# Interface replacements in an antibody Fv against an Ivy family lysozyme inhibitor

The target is the Ivy family c-type lysozyme inhibitor from Enterobacteriaceae.

Target sequence: KEYLVGNLCKPHDCGNNFLIVAFSADKSQAWGVRVEVGDRPEAVDHPKKYAKYQWLGKPDEDMKALLKQQFENNPDWK

Starting Fv, numbered sequentially along each chain: VH: QVQLVQSGAEVKKPGSSVKVSCKASGGFSGRIVVSWVRQAPGQGLEWMGRIIVNYGYPNYAQKFQGRVTITADKSTSTAYMELSSLRSEDTAVYYCARGGKGDFIYRNARYLHVWGQGTAVTVSS VL: DIQMTQSPSSLSASVGDRVTITCRASQSIDFRLSWYQQKPGKAPKLLIYASSYLHSGVPSRFSGSGSGTDFTLTITSLQPEDFATYYCQQTESSTWTFGQGTKVEIK

Predicted complex (target, then binder):
């Protein structure tokens, strides 16, 4: 399975407010996750704990895992 | 490119205070954490505290609690560290440090990419 | 505050040697440990973050490992430019503490 993956973020707040998007290879379908880390001091040390997720395009569980992988493997996220 | 430029060297008498500034040439946008770290002659690095600039929210090492005040002015992109009741053992180089721009997805810095040049503070009678 | 203890406090080694420096935390810090290199008269430089991730531009002869309380920095083939003092730092808590440092001297 091949997907075209891209990302966008909020200027000056990229690490806390970003979007991961995946397109099917023929570009006929798209899915995404918008991630927002809560605006609180505690989230500086623990961003994952205070993250909110908005799923776009009704991704199934396999697609959710693919989208999450784009940022969860980042050591800053851990 | 983010650079941290610190104020110049100071000579202080015991019992006085010192306030060191740290200006970010790239500005303070987003959720920026600035740490202050000192190093006495021949000694190791000693973390003093940090400030989460966006909130003005500081955390201090237990050793400095009550003597250190860390502040920031987002409008001038400058952080400050003030150490009061100076003693000769406070003679050290004082650094500011922060996370730099990393991968776009998350830039919160629990590690210190960018360091200021250091400010030498000498406390002597 | 979480205490970070490095060993050894100093060591001497030859170019080409494998060097290992350890850092132990007084309580679990998960993977939230960084390593810094400092040369005389210079500000520290970040080498490794999150226990094992090389910072951009750091030579591959540097590696880190460990989790929980016990962490290791390894230099697999020591070079003349690696003469420096190395510090670990934990960032698990809101008070980010350094180890006392390990001075690496070239024979």
């Amino acid at each position: 399975k091949e997907y075209l993956v891209g990302n966008l973020c909020k200027p000056h707040d990229c690490g806390n407010n970003f979007l991961i998007v995946a397109f099917s290879a023929d570009k006929s379908q798209a899915w995404g996750v918008r991630v927002e880390v809560g605006d609180r001091p505690e989230a500086v040390d623990h961003p994952k704990k205070y993250a909110k997720y908005q799923w776009l395009g009704k991704p199934d569980e396999d697609m959710k895992a693919l989208l999450k992988q784009q940022f969860e493997n980042n050591p800053d996220w851990k | 490119q983010v650079q941290l430029v610190q104020s110049g060297a100071e000579v202080k008498k015991p019992g006085s205070s010192v306030k060191v500034s740290c200006k970010a040439s790239g500005g303070f946008s987003g959720r920026i954490v600035v740490s202050w770290v000192r190093q006495a002659p021949g000694q190791g690095l000693e973390w003093m505290g940090r400030i989460i600039v966006n909130y003005g929210y500081p955390n201090y090492a237990q050793k400095f609690q009550g003597r250190v005040t860390i502040t920031a002015d987002k409008s001038t992109s400058t952080a400050y560290m003030e150490l009061s009741s100076l003693r000769s053992e406070d003679t050290a180089v004082y650094y500011c440090a922060r996370g730099g721009k990393g991968d776009f997805i998350y830039r919160n810095a629990r590690y210190l990419h960018v360091w200021g040049q250091g400010t030498a503070v000498t406390v002597s009678s | 505050d979480i205490q970070m203890t490095q060993s050894p406090s100093s060591l001497s080694a030859s170019v080409g040697d494998r060097v290992t420096i350890t850092c132990r935390a007084s309580q679990s810090i998960d993977f939230r440990l960084s390593w810094y290199q400092q040369k005389p008269g210079k500000a520290p430089k970040l080498l490794i973050y999150a226990s094992s991730y090389l910072h951009s531009g750091v030579p591959s002869r540097f590696s880190g490992s460990g989790s929980g309380t016990d962490f290791t920095l390894t230099i697999t083939s020591l070079q003349p430019e690696d003469f420096a003092t190395y510090y670990c730092q934990q960032t698990e808590s809101s008070t980010w503490t350094f180890g006392q440092g390990t001075k690496v001297e070239i024979k």

All structures and binding effects are model predictions and may differ from experimental results.

## Heavy-chain contacts with target His12 and Asp45

The predicted effect of heavy-chain Ser29 to Val and Arg110 to Tyr on binding is strongly negative. Ser29 originally hydrogen-bonds to target His12, and Arg110 to the backbone of target Asp45. Losing a hydroxyl and a positive charge may be responsible, but the mutant cannot be placed reliably.

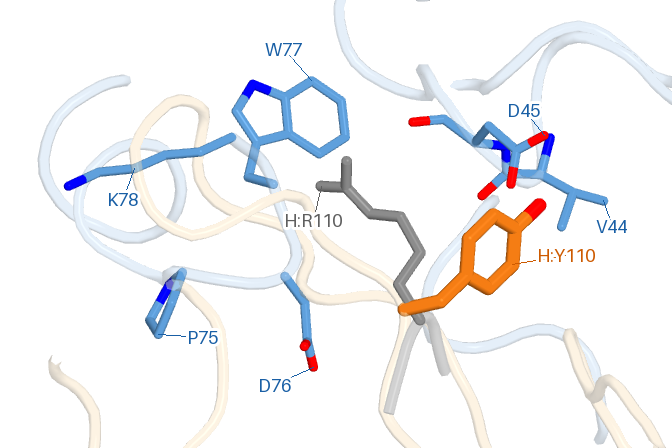
Heavy-chain Arg110 (gray) to Tyr (orange), overlaid on the earlier pose near target Asp45 and Asp76 (blue). The close-ups each come from a single predicted structure, whose polar contacts are dashed; the text goes by what most predictions agree on, which may be fewer bonds.

Changing heavy-chain Gly30 to His and Arg50 to Leu greatly weakens predicted binding. Gly30 originally shares a backbone hydrogen bond with target His12, while Arg50 forms a salt bridge with target Asp45 that leucine cannot make. The mutant's pose is uncertain, and the starting design stands.

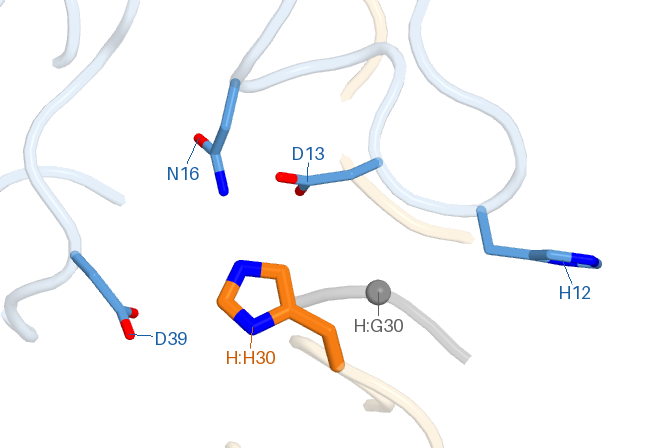
Heavy-chain Gly30 to His, with target His12 and Asp13.

## The CDR-H3 and CDR-H2 loops

If heavy-chain Ile105 to Pro is applied, binding is expected to go up. Packing against target Phe18 gives way to a backbone hydrogen bond with target Asn74, and heavy-chain Arg107 gains a bond to the target Gly15 backbone. Proline's restricted backbone may favor this loop arrangement. The replacement is kept.

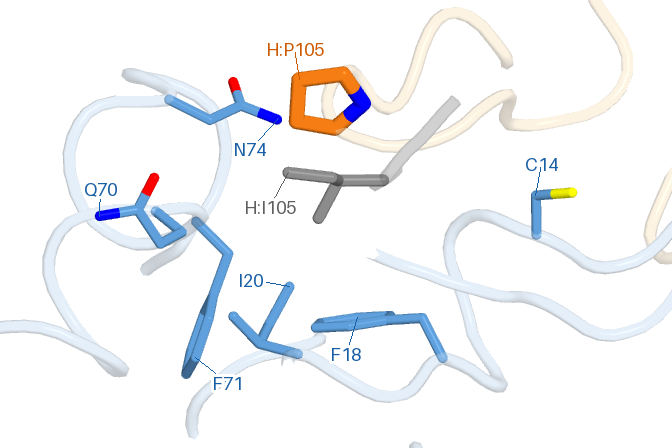
Heavy-chain Ile105 to Pro, with target Phe18 and Asn74.

For heavy-chain Tyr55 to Phe, predicted binding is flat against the best design so far. Hydrogen bonds to target Asp39 and Arg40 disappear, but the ring still rests on both residues and on Pro41, suggesting that the hydroxyl is dispensable. The mutant is set aside.

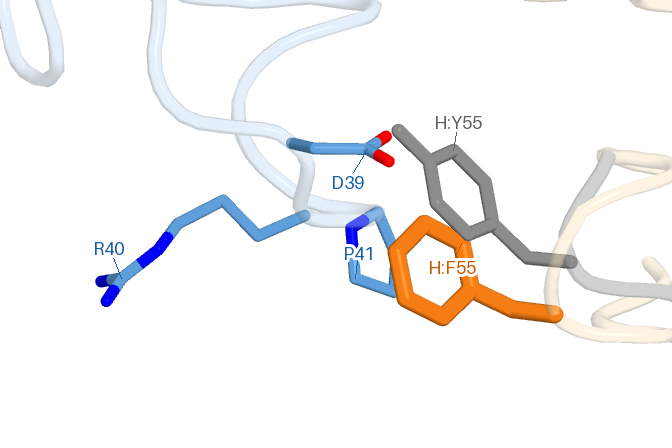
Heavy-chain Tyr55 to Phe, with target Asp39, Arg40 and Pro41.

The computed effect of heavy-chain Asn54 to Lys, Tyr55 to Phe and Tyr106 to Gly on binding is positive. Where Asn54 has no steady partner, lysine forms a salt bridge with target Asp39, and Phe55 preserves the ring packing. Tyr106 only grazes target Asn74, whereas the glycine backbone hydrogen-bonds to target Gly15 and Asn74. Removing the side chain may let the loop settle closer, since heavy-chain Pro105 now meets target Asn7, Cys14 and Phe18. All three replacements carry forward, their separate contributions unresolved.

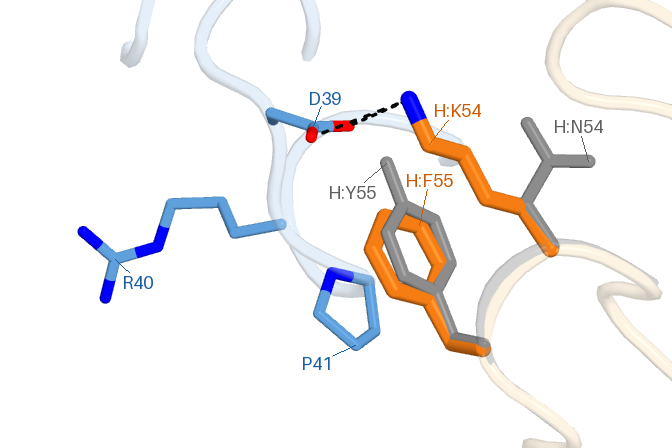
Heavy-chain Tyr55 to Phe and Asn54 to Lys, with target Asp39, Arg40 and Pro41.

## Charged contacts and the patch around target Phe18

Changing light-chain Arg32 to Glu and Tyr53 to Phe weakens modelled binding. Glu32 pairs with target Lys78 but gives up arginine's salt bridge to target Asp76 and its bonds to the Asp45 and Asp76 backbones. Phe53 still lies against target Pro75, so the likelier cause is an added negative charge near two aspartates.

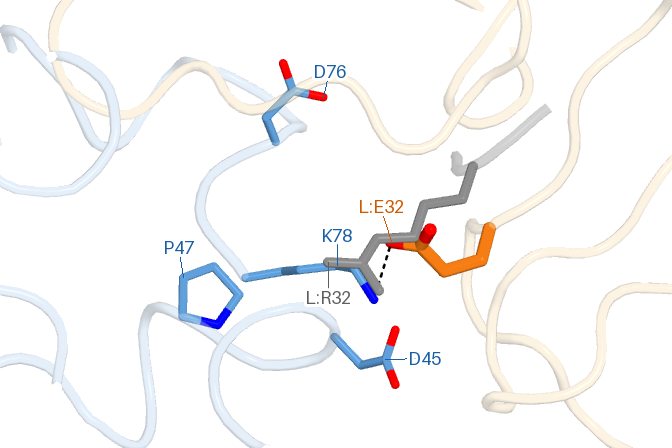
Light-chain Arg32 to Glu, with target Asp45, Asp76 and Lys78.

If heavy-chain Arg50 to Lys, Lys54 to Glu and Asp103 to Tyr are applied, predicted binding falls sharply. No reliable pose emerges. Glu54 would put a like charge beside target Asp39, although disturbing the Arg50 bridge to target Asp45 or adding bulk near target Cys14 may also contribute.

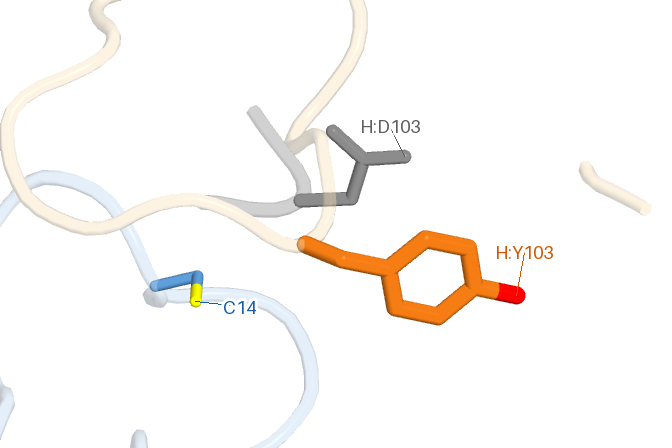
Heavy-chain Asp103 to Tyr, with target Cys14.

For heavy-chain Phe104 to Trp with Pro105 to Ile, the prediction is flat binding. Either ring at 104 only skims the target. Ile105 keeps target Asn7 and Phe18 and trades Cys14 and Ile20 for Cys9, while one backbone hydrogen bond is lost elsewhere and another gained. Proline thus appears replaceable in this setting, but the mutant is not adopted.

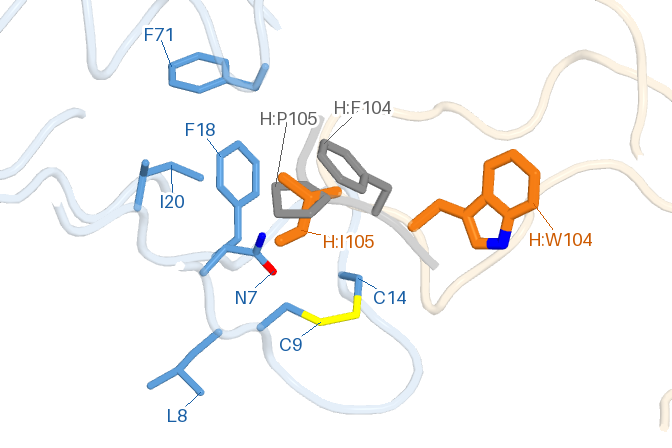
Heavy-chain Pro105 to Ile and Phe104 to Trp, with target Asn7, Cys9, Cys14 and Phe18.

The expected effect of heavy-chain Lys54 to Asn, Pro105 to Ser and Gly106 to Thr on binding is strongly negative. These remove the charge facing target Asp39, the ring against target Phe18 and the flexibility beside target Gly15. Any could matter, and the new contacts cannot be modelled reliably.

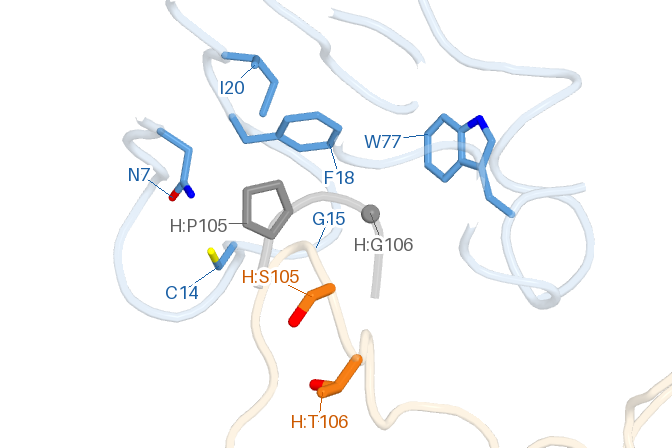
Heavy-chain Pro105 to Ser and Gly106 to Thr, overlaid on the earlier pose near target Gly15 and Phe18.

Changing heavy-chain Arg110 to Asn and light-chain Tyr53 to Asn weakens predicted binding. The shorter, neutral Asn110 loses the salt bridge to target Asp45 and the bond to the target Val44 backbone. Light-chain Arg32 also loses its bonds to target Asp45 and Asp76. Asn53 still contacts target Pro75, so disruption around the aspartates is the more plausible cause.

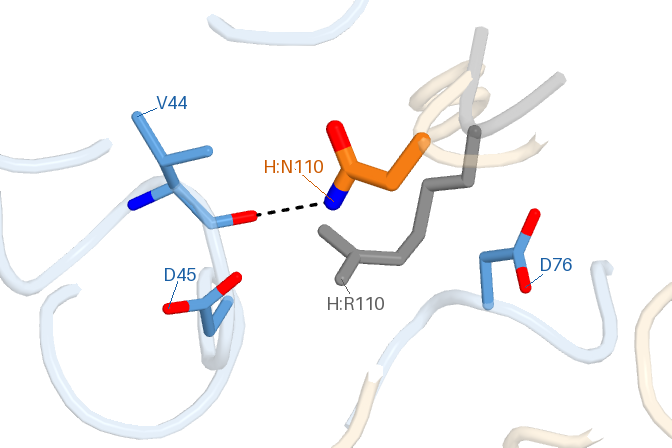
Heavy-chain Arg110 to Asn, with target Val44, Asp45 and Asp76.

If heavy-chain Asp103 to Ile and Gly106 to Val are combined with light-chain Glu92 to Arg, computed binding goes down. Val106 loses both backbone hydrogen bonds, perhaps because its branched side chain hinders close approach. Arg92 forfeits glutamate's salt bridge with target Lys78, and position 103 loses only a marginal contact.

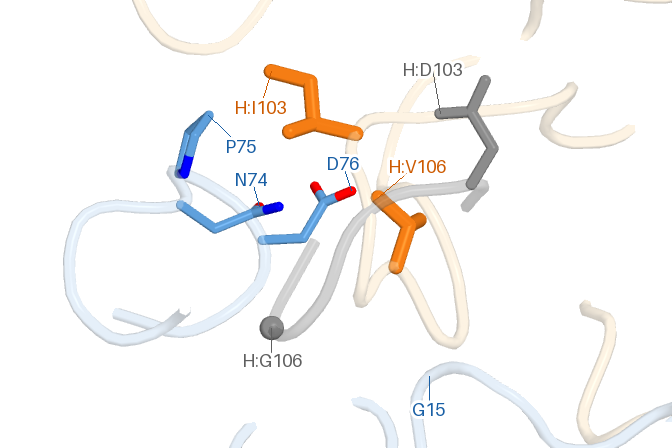
Heavy-chain Gly106 to Val and Asp103 to Ile, with target Gly15 and Asn74 and the earlier binder overlaid on the new pose.

For heavy-chain Arg50 to Lys with Pro105 to Ala, predicted binding is sharply down. Lys50 keeps the charge yet loses target Asp45, possibly lacking arginine's reach. Ala105 retains target Phe18 but shifts from Asn7, Cys14 and Ile20 to Phe71 and Trp77, and heavy-chain Gly106 loses its bond to target Asn74. Either replacement could account for the drop.

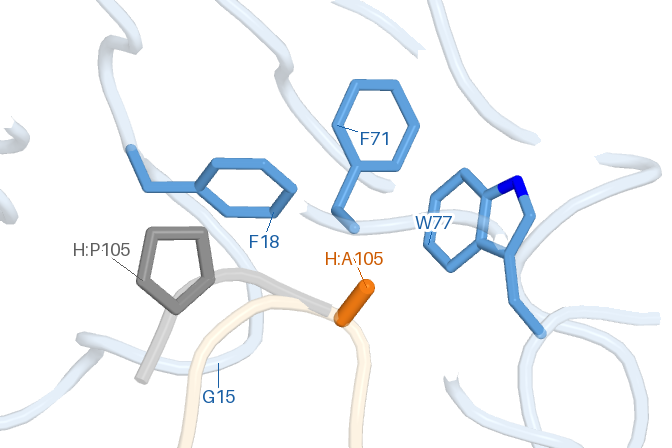
Heavy-chain Pro105 to Ala, with target Phe18, Phe71 and Trp77 and the earlier binder overlaid on the new pose.

## Contacts along target Asp39 to Asp45 and Asn74 to Lys78

The modelled effect of heavy-chain Ile52 to Tyr and Phe55 to Trp on binding is neutral. Both keep their packing and add hydrogen bonds, Tyr52 to target Asp45 and Trp55 to target Asp39. However, heavy-chain Arg50 loses its salt bridge and Pro105 some packing, so gains and losses may cancel. Neither replacement is kept.

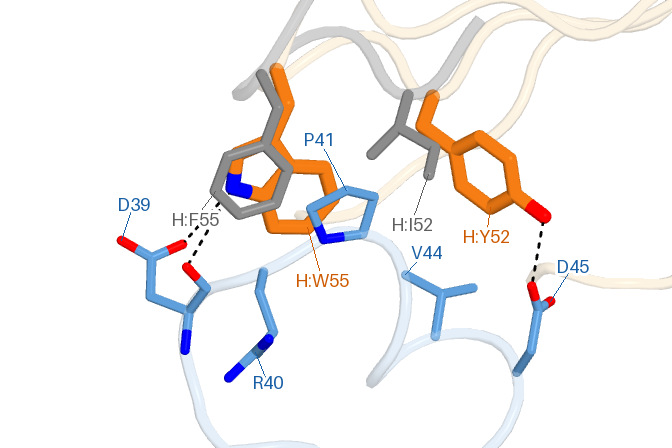
Heavy-chain Phe55 to Trp and Ile52 to Tyr, with target Asp39, Pro41, Val44 and Asp45.

Changing heavy-chain Asp103 to Phe and light-chain Glu92 to Tyr greatly weakens predicted binding. Tyr92 loses the salt bridge to target Lys78, and Phe103, like aspartate, makes little contact. Heavy-chain Pro105 sheds some packing and Gly106 its bond to target Gly15, suggesting a displaced loop.

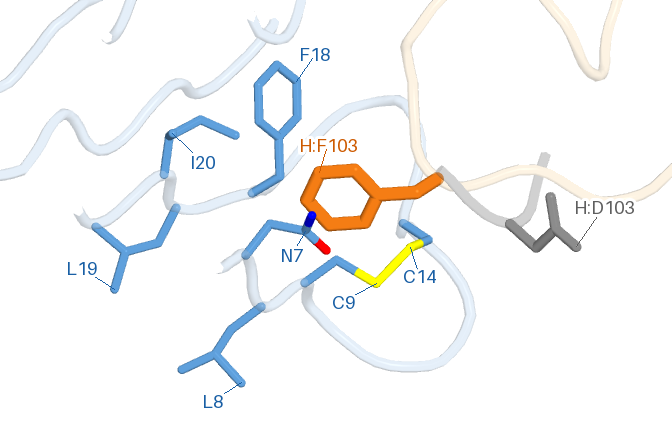
Heavy-chain Asp103 to Phe, with target Cys14 and Phe18.

If light-chain Arg32 to Lys is applied, binding is expected to stay flat. Lysine loses the bonds to target Asp45 and Asp76, and two neighboring salt bridges lapse, while heavy-chain Gly30, Gly106 and Arg110 gain bonds to the target backbone. Given the Glu32 mutant, positive charge may matter more here than particular contacts. Arginine stays.

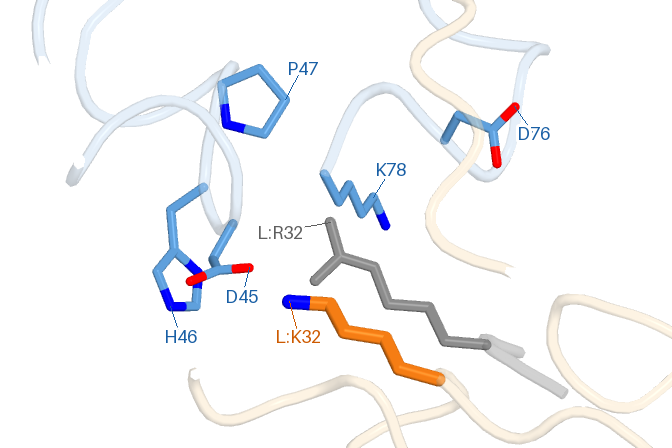
Light-chain Arg32 to Lys, with target Asp45, Asp76 and Lys78.

For heavy-chain Arg107 to Lys with Ala109 to Arg, predicted binding is up. Lys107 settles against target Asn74, which arginine only brushes, while position 109 has no steady contact before or after. The contacts explain little, though extra positive charge may suit the target's aspartates. Both replacements are kept.

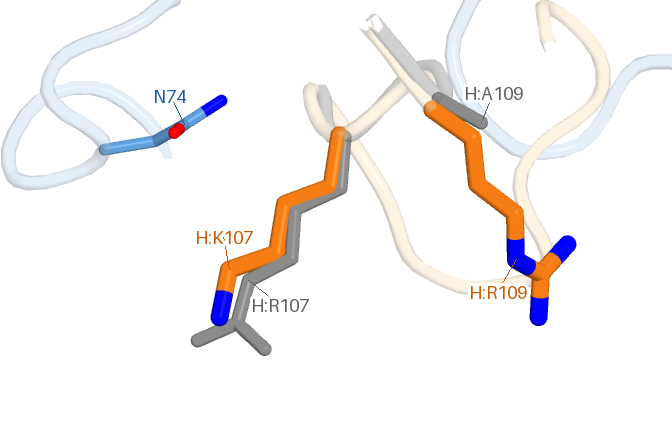
Heavy-chain Arg107 to Lys and Ala109 to Arg, with target Asn74.

## The whole interface

The best design overall carries heavy-chain Asn54 to Lys, Tyr55 to Phe, Ile105 to Pro, Tyr106 to Gly, Arg107 to Lys and Ala109 to Arg. It is predicted to bind far better than the starting design, with a confidently modelled interface.

Final sequence: VH: QVQLVQSGAEVKKPGSSVKVSCKASGGFSGRIVVSWVRQAPGQGLEWMGRIIVKFGYPNYAQKFQGRVTITADKSTSTAYMELSSLRSEDTAVYYCARGGKGDFPGKNRRYLHVWGQGTAVTVSS VL: DIQMTQSPSSLSASVGDRVTITCRASQSIDFRLSWYQQKPGKAPKLLIYASSYLHSGVPSRFSGSGSGTDFTLTITSLQPEDFATYYCQQTESSTWTFGQGTKVEIK

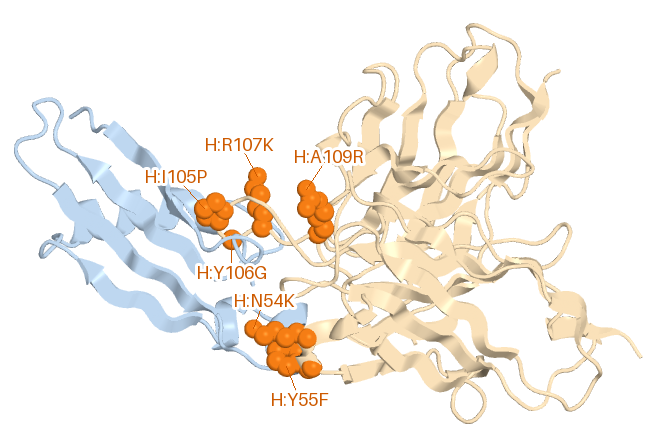
The final complex, with the target pale blue, the binder pale orange and the replaced side chains as orange spheres.

The predictions favor positive side chains facing the target's aspartates: heavy-chain Arg31 at Asp13, Lys54 at Asp39, Arg50 and Arg110 at Asp45, and light-chain Arg32 at Asp76, with lysine tolerated at 32. Target Lys78 takes acidic partners, light-chain Asp30 and Glu92.

In the heavy chain, they favor nonpolar packing at 105 against target Phe18 and glycine at 106 for backbone bonding. They also favor a bulky residue at 52 and an aromatic ring at 55 over target Pro41, where extra hydrogen bonds bring no evident gain.

They disfavor removing or reversing the paired charges and, in the heavy chain, shortening Arg50, shrinking residue 105, branching at 106 or placing large hydrophobic groups at 103. These cautions all come from combined replacements, so each position's share remains an inference.